# Nanobody designs against a DUF2383 domain-containing protein

The target was a DUF2383 domain-containing protein from Halomonas ilicicola.

Target sequence: MDNPVKDKNYDMISSLYHLAQGSEMSKQYARDAEKEGDNDAVQLFNELQRNYSEFGDKIARLLKERL

Starting nanobody, numbered sequentially along the chain: QVQLVESGGGLVQAGGSLRLSCAVSGRTFGILLMGWFRQAPGKEREFVATIPSRGNITLYADSVKGRFTISRDTAKNMVFLQMNSLKIEDTALYYCAVYEEKRDSSTGEYYLYKYWGQGTQVTVSS

Co-folded model of the target and the binder:
């Protein structure tokens, strides 16, 4: 039985997907925290959203040269 | 299986606009990344734009950045490419592509399958 060959871009594409998802989810979590009046959690999730987006952009820049 | 059907190609004058659509059907669970590639006569297929299946971290080839915009409609399983300020060098067969994550049930390993549409022709005239 032949094993499938891992795509050369799997690690970067998978990382991009998860970073993009994390950014989207962090926006939602900040809104959930706002509804609870938990300002510290709001600040945390806003920071997470920005960091997910920043790293997603870094992966995307590397992936551009590999697609 | 995943099926991709592109539409929206055609003949357009330089400076004009076109909007390409790609309908994604079949088993769409597990799609991580969607995008557009193009191939001009006598050239290798080249990357144009990608968008993750969730979120909005978009990526563009340098030759199209600022002129093309990729977007998606998750509810309708569609991906779009808005092409503005078209140039003669944008003439190509444009392919929709998706990257689906799969898991080998016997080994537990994850891998990608790439799916391609049949392409839609864009021809830019002077």
């Amino acid at each position: 039985m032949d094993n499938p060959v891992k795509d050369k871009n799997y690690d970067m594409i998978s990382s991009l997907y998860h970073l993009a998802q994390g950014s989207e989810m962090s926006k939602q979590y900040a809104r959930d925290a706002e509804k609870e009046g938990d300002n510290d959690a709001v600040q945390l999730f806003n920071e997470l959203q920005r960091n997910y987006s920043e790293f997603g952009d870094k992966i995307a820049r590397l992936l551009k040269e590999r697609l | 299986q995943v099926q991709l059907v592109e539409s929206g190609g055609g003949l357009v004058q330089a400076g004009g606009s076109l909007r390409l659509s790609c309908a994604v059907s079949g088993r769409t669970f597990g799609i991580l990344l969607m995008g557009w590639f193009r191939q001009a006569p006598g050239k290798e297929r080249e990357f144009v734009a990608t968008i993750p299946s969730r979120g909005n971290i978009t990526l563009y080839a340098d030759s199209v950045k600022g002129r093309f915009t990729i977007s998606r409609d998750t509810a309708k399983n569609m991906v779009f490419l808005q092409m503005n300020s078209l140039k003669i060098e944008d003439t190509a067969l444009y392919y929709c592509a998706v990257y689906e994550e799969k898991r080998d049930s016997s080994t537990g390993e994850y891998y990608l399958y790439k799916y391609w549409g049949q392409g839609t022709q864009v021809t830019v005239s002077s």

No binding measurements inform this document; every structure and effect is a prediction.

## 1. Arg54 to Val, Leu112 to Ile and Tyr115 to Trp

Introduced into the starting nanobody, Arg54 to Val, Leu112 to Ile and Tyr115 to Trp produced a predicted gain in binding. In CDR2, Arg54 had rested on target Tyr17, whereas the compact valine also met Ala20, Gln21 and Glu24. In CDR3, Ile112 kept leucine's contacts with target Asp7, Tyr10 and Ile13 and added a backbone-to-backbone hydrogen bond with Asp7. Trp115 reached target Asn3 and Pro4, where tyrosine had found no steady partner.

Binder Arg45 and Tyr95 also gained target Met1, and binder Tyr99 gained target Leu67, while binder Gly55 lost its hydrogen bond to target Glu24. Broader packing probably helped, though no substitution could be credited alone. This candidate became the working design.

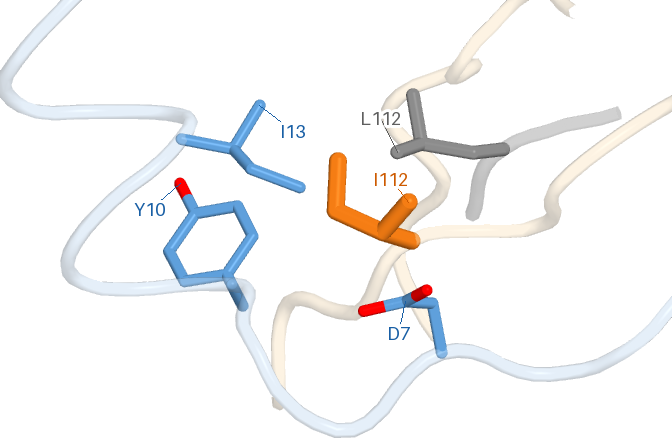
Leu112 to Ile beside target Asp7, Tyr10 and Ile13, with the old side chain gray, the new one orange and target residues blue. The close-ups each come from a single predicted structure, whose polar contacts are dashed; the text counts only contacts that most of the models share.

## 2. Ile57 to His, Tyr99 to Leu and Tyr110 to Ile

Under Ile57 to His, Tyr99 to Leu and Tyr110 to Ile, predicted affinity moved sharply downward. Ile57 in CDR2 had covered target Leu16, Ala20 and Gly56. In CDR3, Tyr99 had met target Asp7, Ile13 and Leu67, and Tyr110 had met target Tyr10. The candidate could not be placed reliably, so its contacts were unknown, though polar histidine may have suited the nonpolar patch poorly.

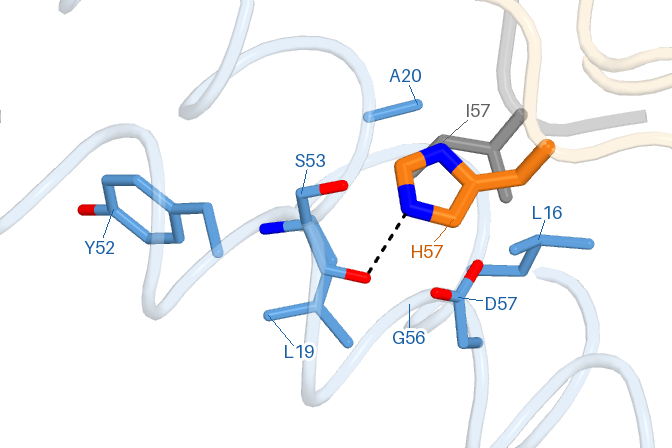
Ile57 to His near target Leu16, Ala20 and Gly56.

## 3. Tyr113 to Lys and Lys114 to Val

For the variant with Tyr113 to Lys and Lys114 to Val, predicted affinity fell relative to the working design. Tyr113 had lain against target Pro4 and Lys6, but lysine held no lasting contact. Val114 touched target Pro4 and lacked the backbone hydrogen bond that Lys114 had made with target Val5. The nanobody shifted, with its Leu32 and Leu33 leaving target Ile13 for other helical residues. This suggested that CDR3's grip on the target's N-terminal loop helped set the pose.

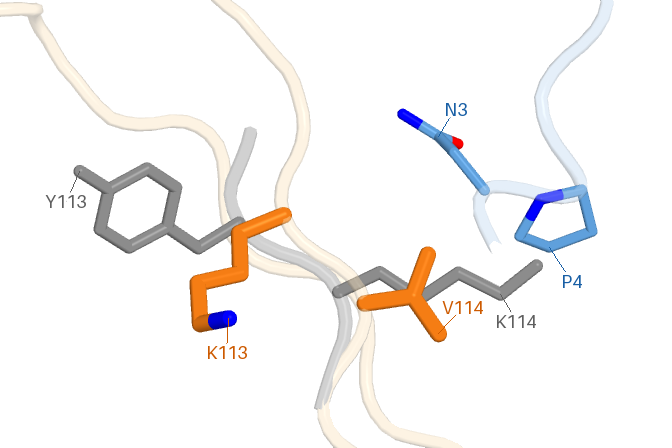
Lys114 to Val and Tyr113 to Lys near target Asn3 and Pro4, with the old binder laid onto the new pose.

## 4. Tyr113 to Asp and Lys114 to Pro

Our model suggested that Tyr113 to Asp and Lys114 to Pro severely hindered recognition of the target. No dependable complex emerged. Aspartate offered little surface to replace the ring against target Pro4 and Lys6, and proline, lacking an amide hydrogen, may have disrupted the backbone pairing with target Val5.

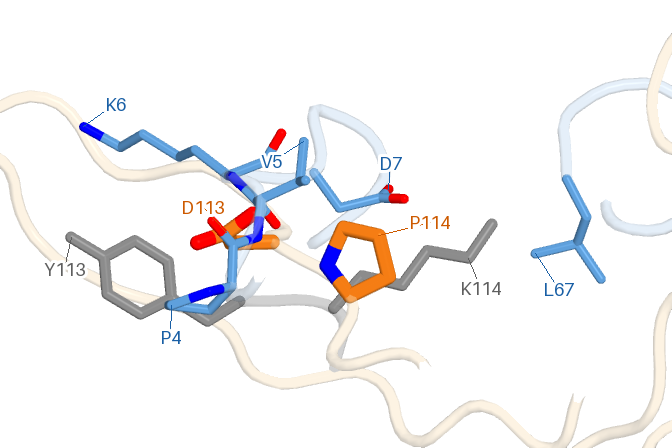
Lys114 to Pro and Tyr113 to Asp, laid onto the earlier pose near target Pro4, Val5 and Lys6.

## 5. Tyr111 to Phe

With the working design as the baseline, Tyr111 to Phe lowered predicted affinity. Either ring packed against target Lys6, although binder Arg45 and Tyr95 lost target Met1. Only a hydroxyl had been removed from this CDR3 residue, and the contacts did not reveal why it mattered.

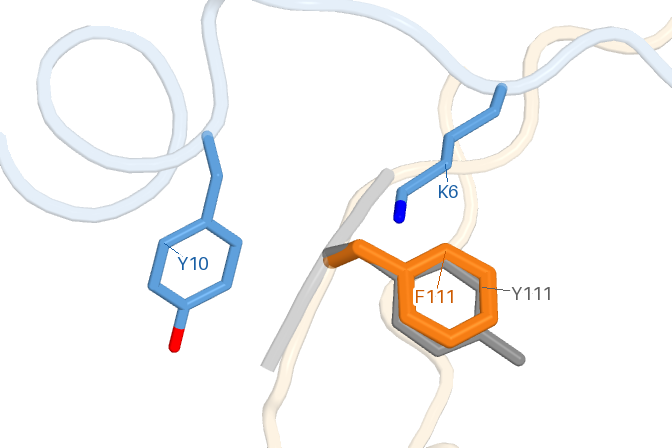
Tyr111 to Phe beside target Lys6 and Tyr10.

## 6. Tyr110 to Leu

Introduced into the working design, Tyr110 to Leu produced a large predicted loss in binding. Leucine still touched target Tyr10. Farther away, binder Arg45, Tyr95 and Trp116 lost target Met1, while binder Leu59 gained target Leu63. These changes did not readily account for so large an effect.

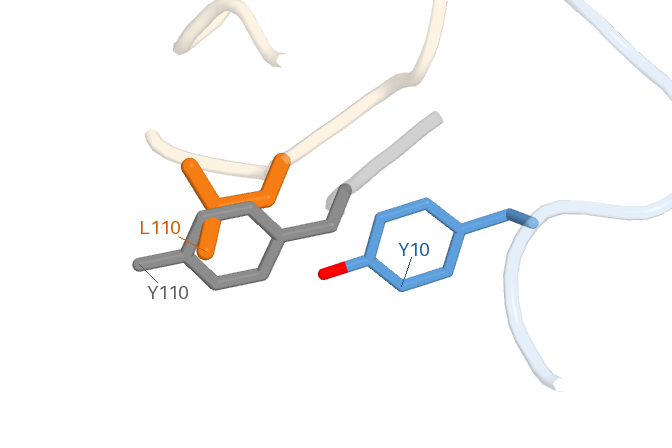
Tyr110 to Leu beside target Tyr10.

## 7. Leu32 to His, Ile57 to Leu and Tyr111 to Met

Under Leu32 to His, Ile57 to Leu and Tyr111 to Met, modelled affinity moved steeply downward, and the binding position became uncertain. Leu32 in CDR1 had covered target Ile13, Ser14 and Tyr17, a largely hydrophobic surface that histidine might match less well. The candidate also altered the branching against target Leu16 and Ala20 and removed the ring on target Lys6, so the cause could not be isolated.

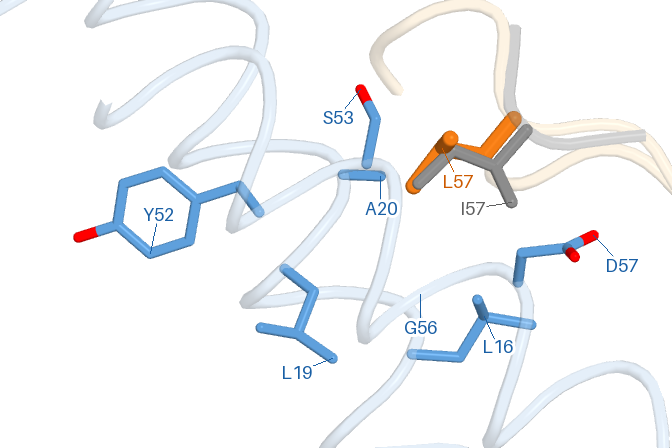
Ile57 to Leu near target Leu16, Ala20 and Gly56.

## 8. Val54 to Ile, Ile57 to His and Leu59 to Trp

For the variant with Val54 to Ile, Ile57 to His and Leu59 to Trp, predicted affinity fell far below that of the working design. No trustworthy arrangement was found. All three CDR2 residues had faced target helices, with Val54 around Tyr17, Ile57 around Leu16, and Leu59 on Ala60, Arg61 and Lys64. Enlarging them together may have crowded that face.

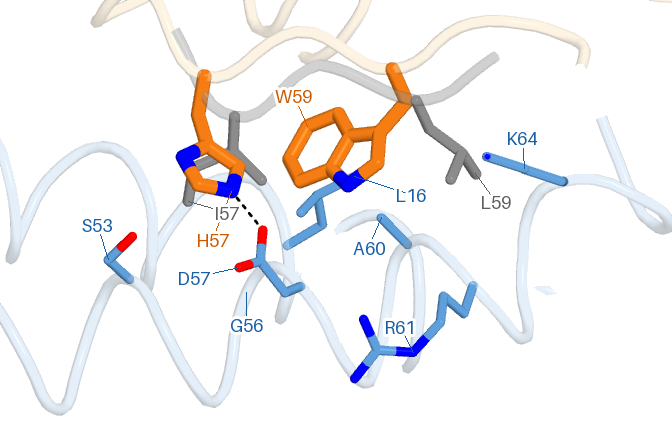
Ile57 to His and Leu59 to Trp near target Leu16, Gly56, Ala60 and Lys64.

## 9. Leu59 to Glu and Tyr113 to Val

Our model suggested that Leu59 to Glu and Tyr113 to Val greatly hindered recognition. Glutamate might have seemed a natural partner for target Arg61 and Lys64, but target Asp57 also lay nearby, and valine shortened the side chain on target Pro4 and Lys6. Without a credible pose, the two effects could not be separated.

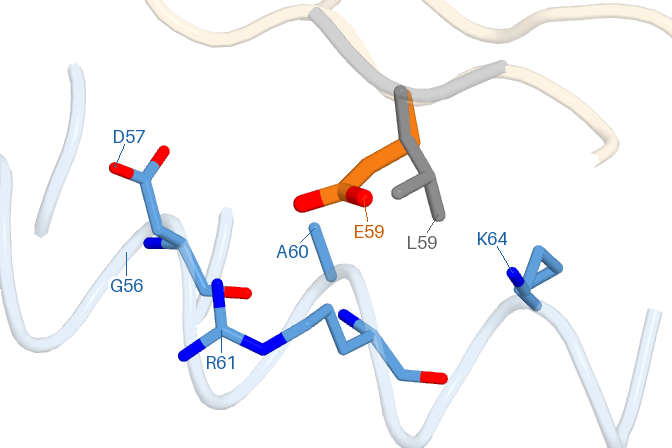
Leu59 to Glu, laid onto the earlier pose near target Asp57, Ala60, Arg61 and Lys64.

## 10. Ser53 to Gln, Glu101 to Pro and Ile112 to Trp

Against the working design, Ser53 to Gln, Glu101 to Pro and Ile112 to Trp lowered predicted affinity drastically, leaving the complex unresolved. Binder Ser53 had only grazed target Tyr17, but Glu101 in CDR3 had hydrogen-bonded to target Tyr10. Proline could not supply that side-chain bond, and tryptophan was perhaps too bulky for Ile112's place among target Asp7, Tyr10 and Ile13.

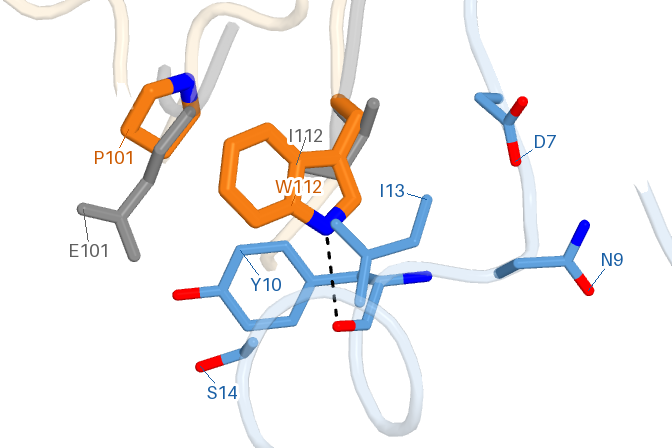
Ile112 to Trp and Glu101 to Pro near target Asp7, Tyr10 and Ile13.

## 11. Ile57 to Val and Leu59 to Phe

Introduced together, Ile57 to Val and Leu59 to Phe produced a predicted loss in binding. The shorter valine kept target Ala20 but lost Leu16 and Gly56. Phenylalanine took over those target residues and touched Asp57 and Ala60, giving up Arg61 and Lys64. The ring apparently filled the vacated space without making up for the original arrangement.

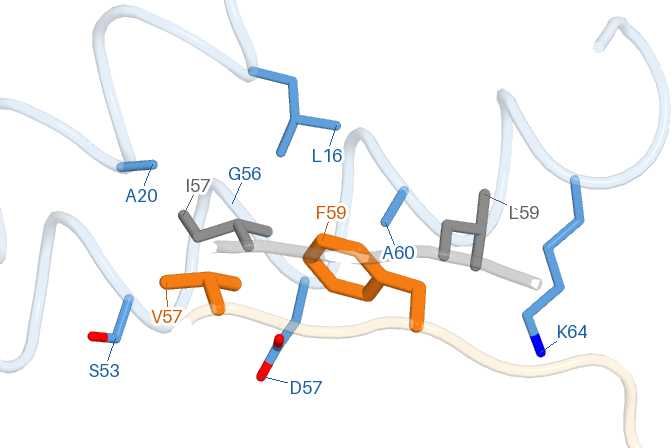
Ile57 to Val and Leu59 to Phe near target Leu16, Ala20, Gly56 and Ala60.

## 12. Tyr110 to Glu

Under Tyr110 to Glu, predicted affinity moved downward. Glutamate did not maintain the contact with target Tyr10, perhaps because its charge favored solvent. Binder Arg45 also lost target Met1, and binder Phe47 lost target Lys64.

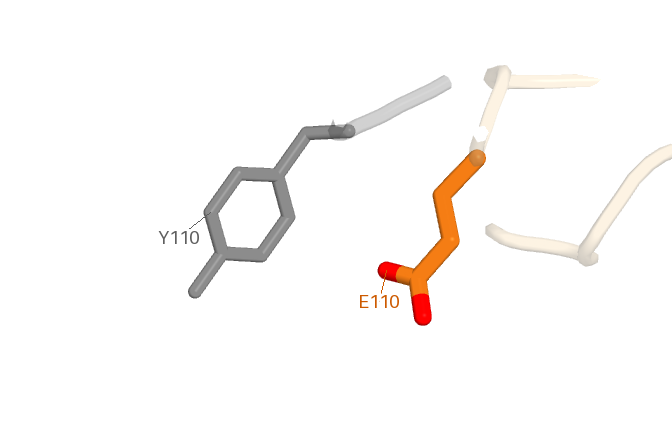
Tyr110 to Glu, with the old binder laid onto the new pose and no target residue close enough to be drawn.

## 13. Tyr99 to Lys

For the Tyr99 to Lys variant, computed affinity fell relative to the working design. Lysine retained target Asp7 and Ile13 and formed a salt bridge with Asp7, but it no longer reached target Leu67. Target Leu16 also exchanged binder Ile57 for Leu33 as a partner. The new charge pair seemingly did not repay the loss of aromatic packing.

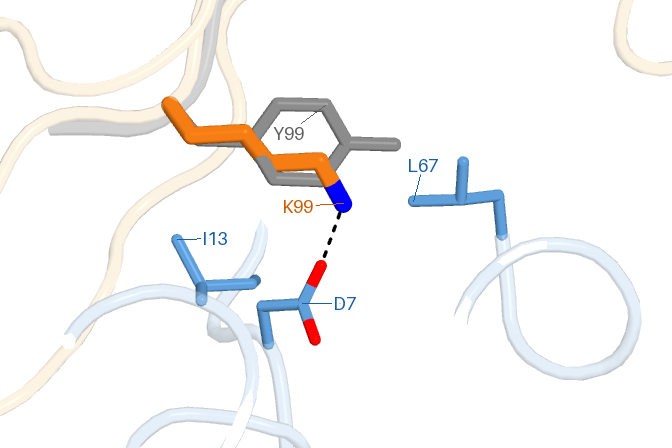
Tyr99 to Lys among target Asp7, Ile13 and Leu67.

## 14. Leu33 to Phe and Ile57 to Met

Our model suggested that Leu33 to Phe and Ile57 to Met strongly hindered recognition, and it settled on no convincing placement. Leu33 in CDR1 had rested on target Ile13, and Ile57 on target Leu16, Ala20 and Gly56. Both replacements were hydrophobic, so shape was a likelier problem than polarity.

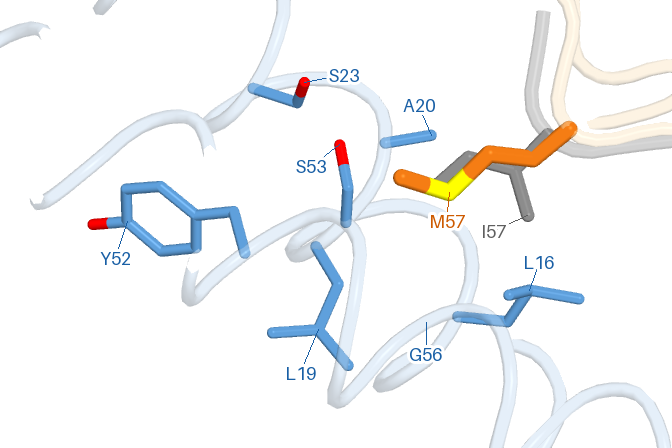
Ile57 to Met near target Leu16, Ala20 and Gly56.

## 15. Gly55 to Pro and Ile112 to Pro

With the working design as the baseline, Gly55 to Pro and Ile112 to Pro lowered predicted affinity steeply. The candidate's orientation could not be established. Gly55 had only brushed target Glu24, but its flexibility may have served the CDR2 turn. Proline at binder position 112 could have disturbed both the backbone bond to target Asp7 and the packing on Tyr10 and Ile13.

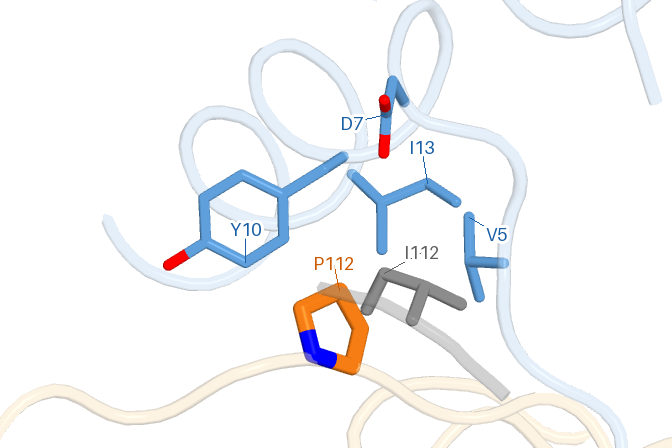
Ile112 to Pro near target Asp7, Tyr10 and Ile13.

## 16. Tyr111 to Trp

Introduced into the working design, Tyr111 to Trp produced a predicted loss in binding. The larger ring left target Lys6 and only skimmed target Tyr10, while binder Arg45, Tyr95 and Trp116 lost target Met1. Together with the phenylalanine result, this suggested that aromatic character alone was insufficient here.

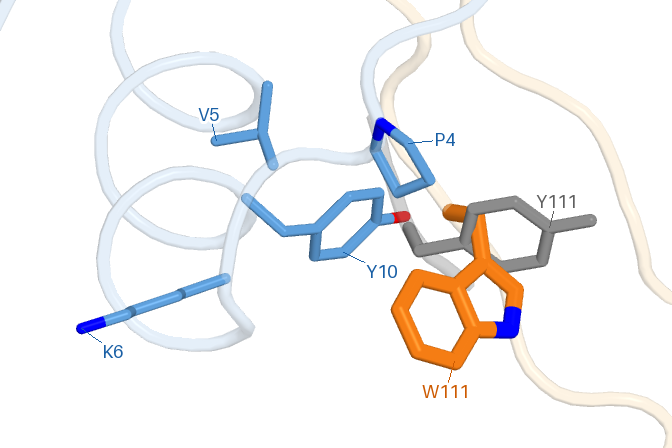
Tyr111 to Trp near target Lys6 and Tyr10.

## 17. Leu59 to Gln

Under Leu59 to Gln, predicted affinity moved upward. Glutamine kept leucine's contacts with target Ala60, Arg61 and Lys64. The backbone of binder Tyr60 gained a hydrogen bond to target Lys64, and binder Leu33 reached target Leu67. A neutral polar side chain plausibly suited this charged surface better than leucine.

The gain came even though binder Arg45 and Tyr95 lost target Met1 and binder Trp116 lost its hydrogen bond to target Asn3, so those contacts appeared dispensable. This candidate became the working design.

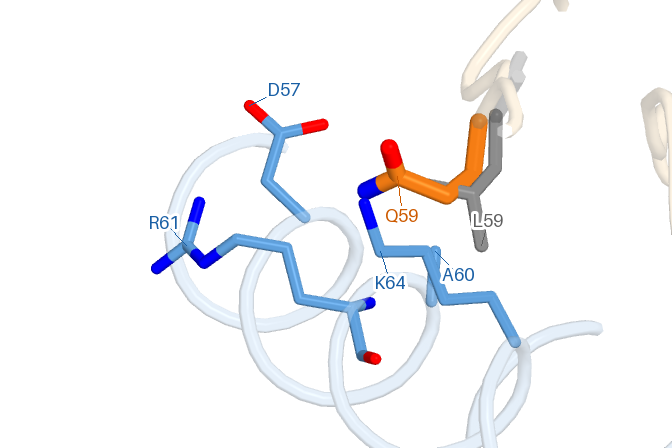
Leu59 to Gln beside target Ala60, Arg61 and Lys64.

## 18. Tyr110 to Ala

For the Tyr110 to Ala variant, predicted affinity stayed about level with the working design. Alanine still touched target Tyr10, although binder Ile112 lost its packing and backbone bond with target Asp7, and binder Tyr113 lost target Lys6. A ring at position 110 was apparently unnecessary, but the contacts did not show why alanine was tolerated when leucine had not been. The substitution was not carried forward.

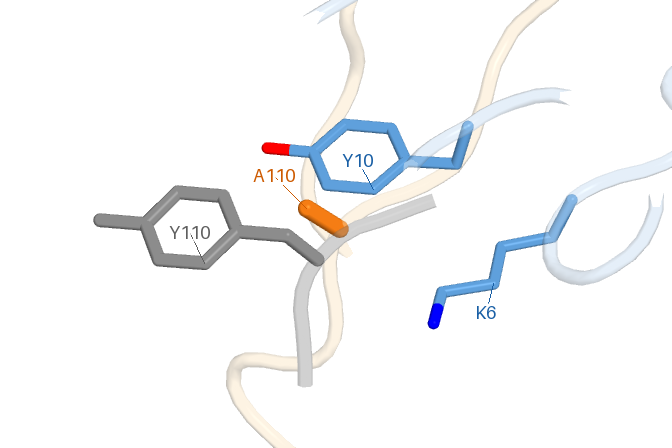
Tyr110 to Ala near target Lys6 and Tyr10.

## 19. Tyr110 to Pro and Tyr113 to Leu

Our model suggested that Tyr110 to Pro and Tyr113 to Leu greatly enhanced recognition of the target. Proline preserved the contact with target Tyr10, and leucine kept target Pro4 while releasing Lys6. Binder Trp116 regained its backbone hydrogen bond to target Asn3, and binder Leu33 lost target Leu67. Proline may have stiffened CDR3 in a useful shape, with leucine supplying a nonpolar partner for Pro4, but neither was tested alone. Both were carried forward.

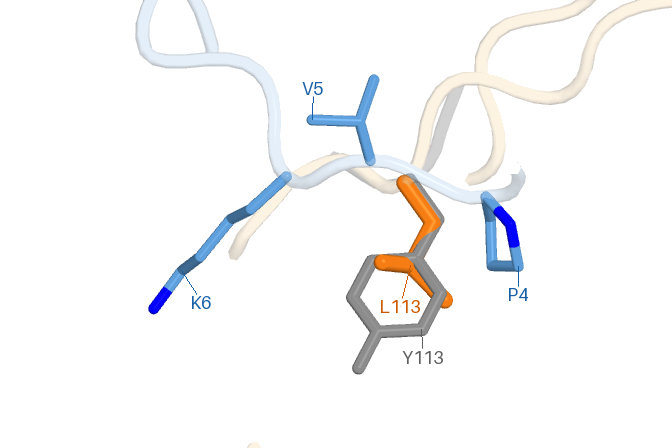
Tyr113 to Leu beside target Pro4, Val5 and Lys6.

## The resulting design

Candidate 19 was the best overall, with a confidently modelled interface and much stronger predicted binding than the start. It carried the substitutions from candidates 1, 17 and 19: Val54, Gln59, Pro110, Ile112, Leu113 and Trp115.

Final sequence: QVQLVESGGGLVQAGGSLRLSCAVSGRTFGILLMGWFRQAPGKEREFVATIPSVGNITQYADSVKGRFTISRDTAKNMVFLQMNSLKIEDTALYYCAVYEEKRDSSTGEPYILKWWGQGTQVTVSS

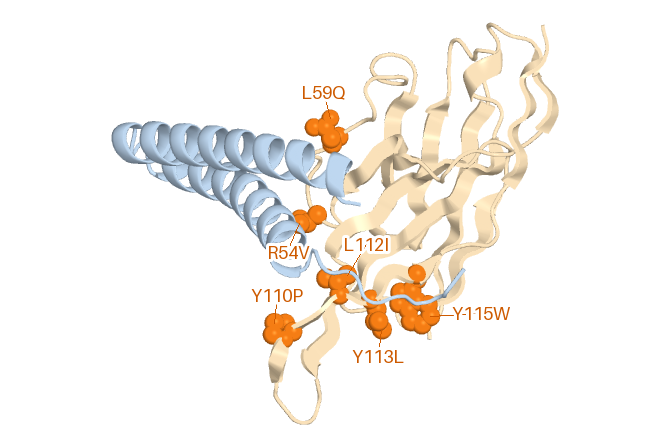
The final complex, with the target pale blue, the binder pale orange and side chains that differ from the start as orange spheres.

## What this target wants from a binder

On the target's helices, the predictions favored compact hydrophobic side chains: binder Leu32 and Leu33 around target Ile13, and binder Pro52, Val54 and Ile57 across target Leu16, Tyr17 and Ala20. Every candidate that replaced Ile57 fared worse, though each carried other substitutions too. Near target Arg61 and Lys64, they favored neutral, polar Gln59, accompanied by the backbone bond from binder Tyr60 and a salt bridge from binder Asp62, both to Lys64. Binder Phe37, Phe47 and Tyr99 gave target Leu67 aromatic cover.

Along the target's N-terminal region, the favored CDR3 paired the backbones of binder Ile112 and Lys114 with target Asp7 and Val5. It kept binder Glu101 bonded to target Tyr10 and binder Tyr111 on target Lys6, and set binder Leu113 and Trp115 against target Pro4. Position 110 tolerated alanine and did best as proline together with Leu113.

The predictions argued against leucine or glutamate at binder position 110, lysine at 99, and phenylalanine or tryptophan at 111. Less directly, because these came in combinations, they disfavored prolines at the backbone-pairing positions 112 and 114, charged residues at 113, and added bulk against the helices.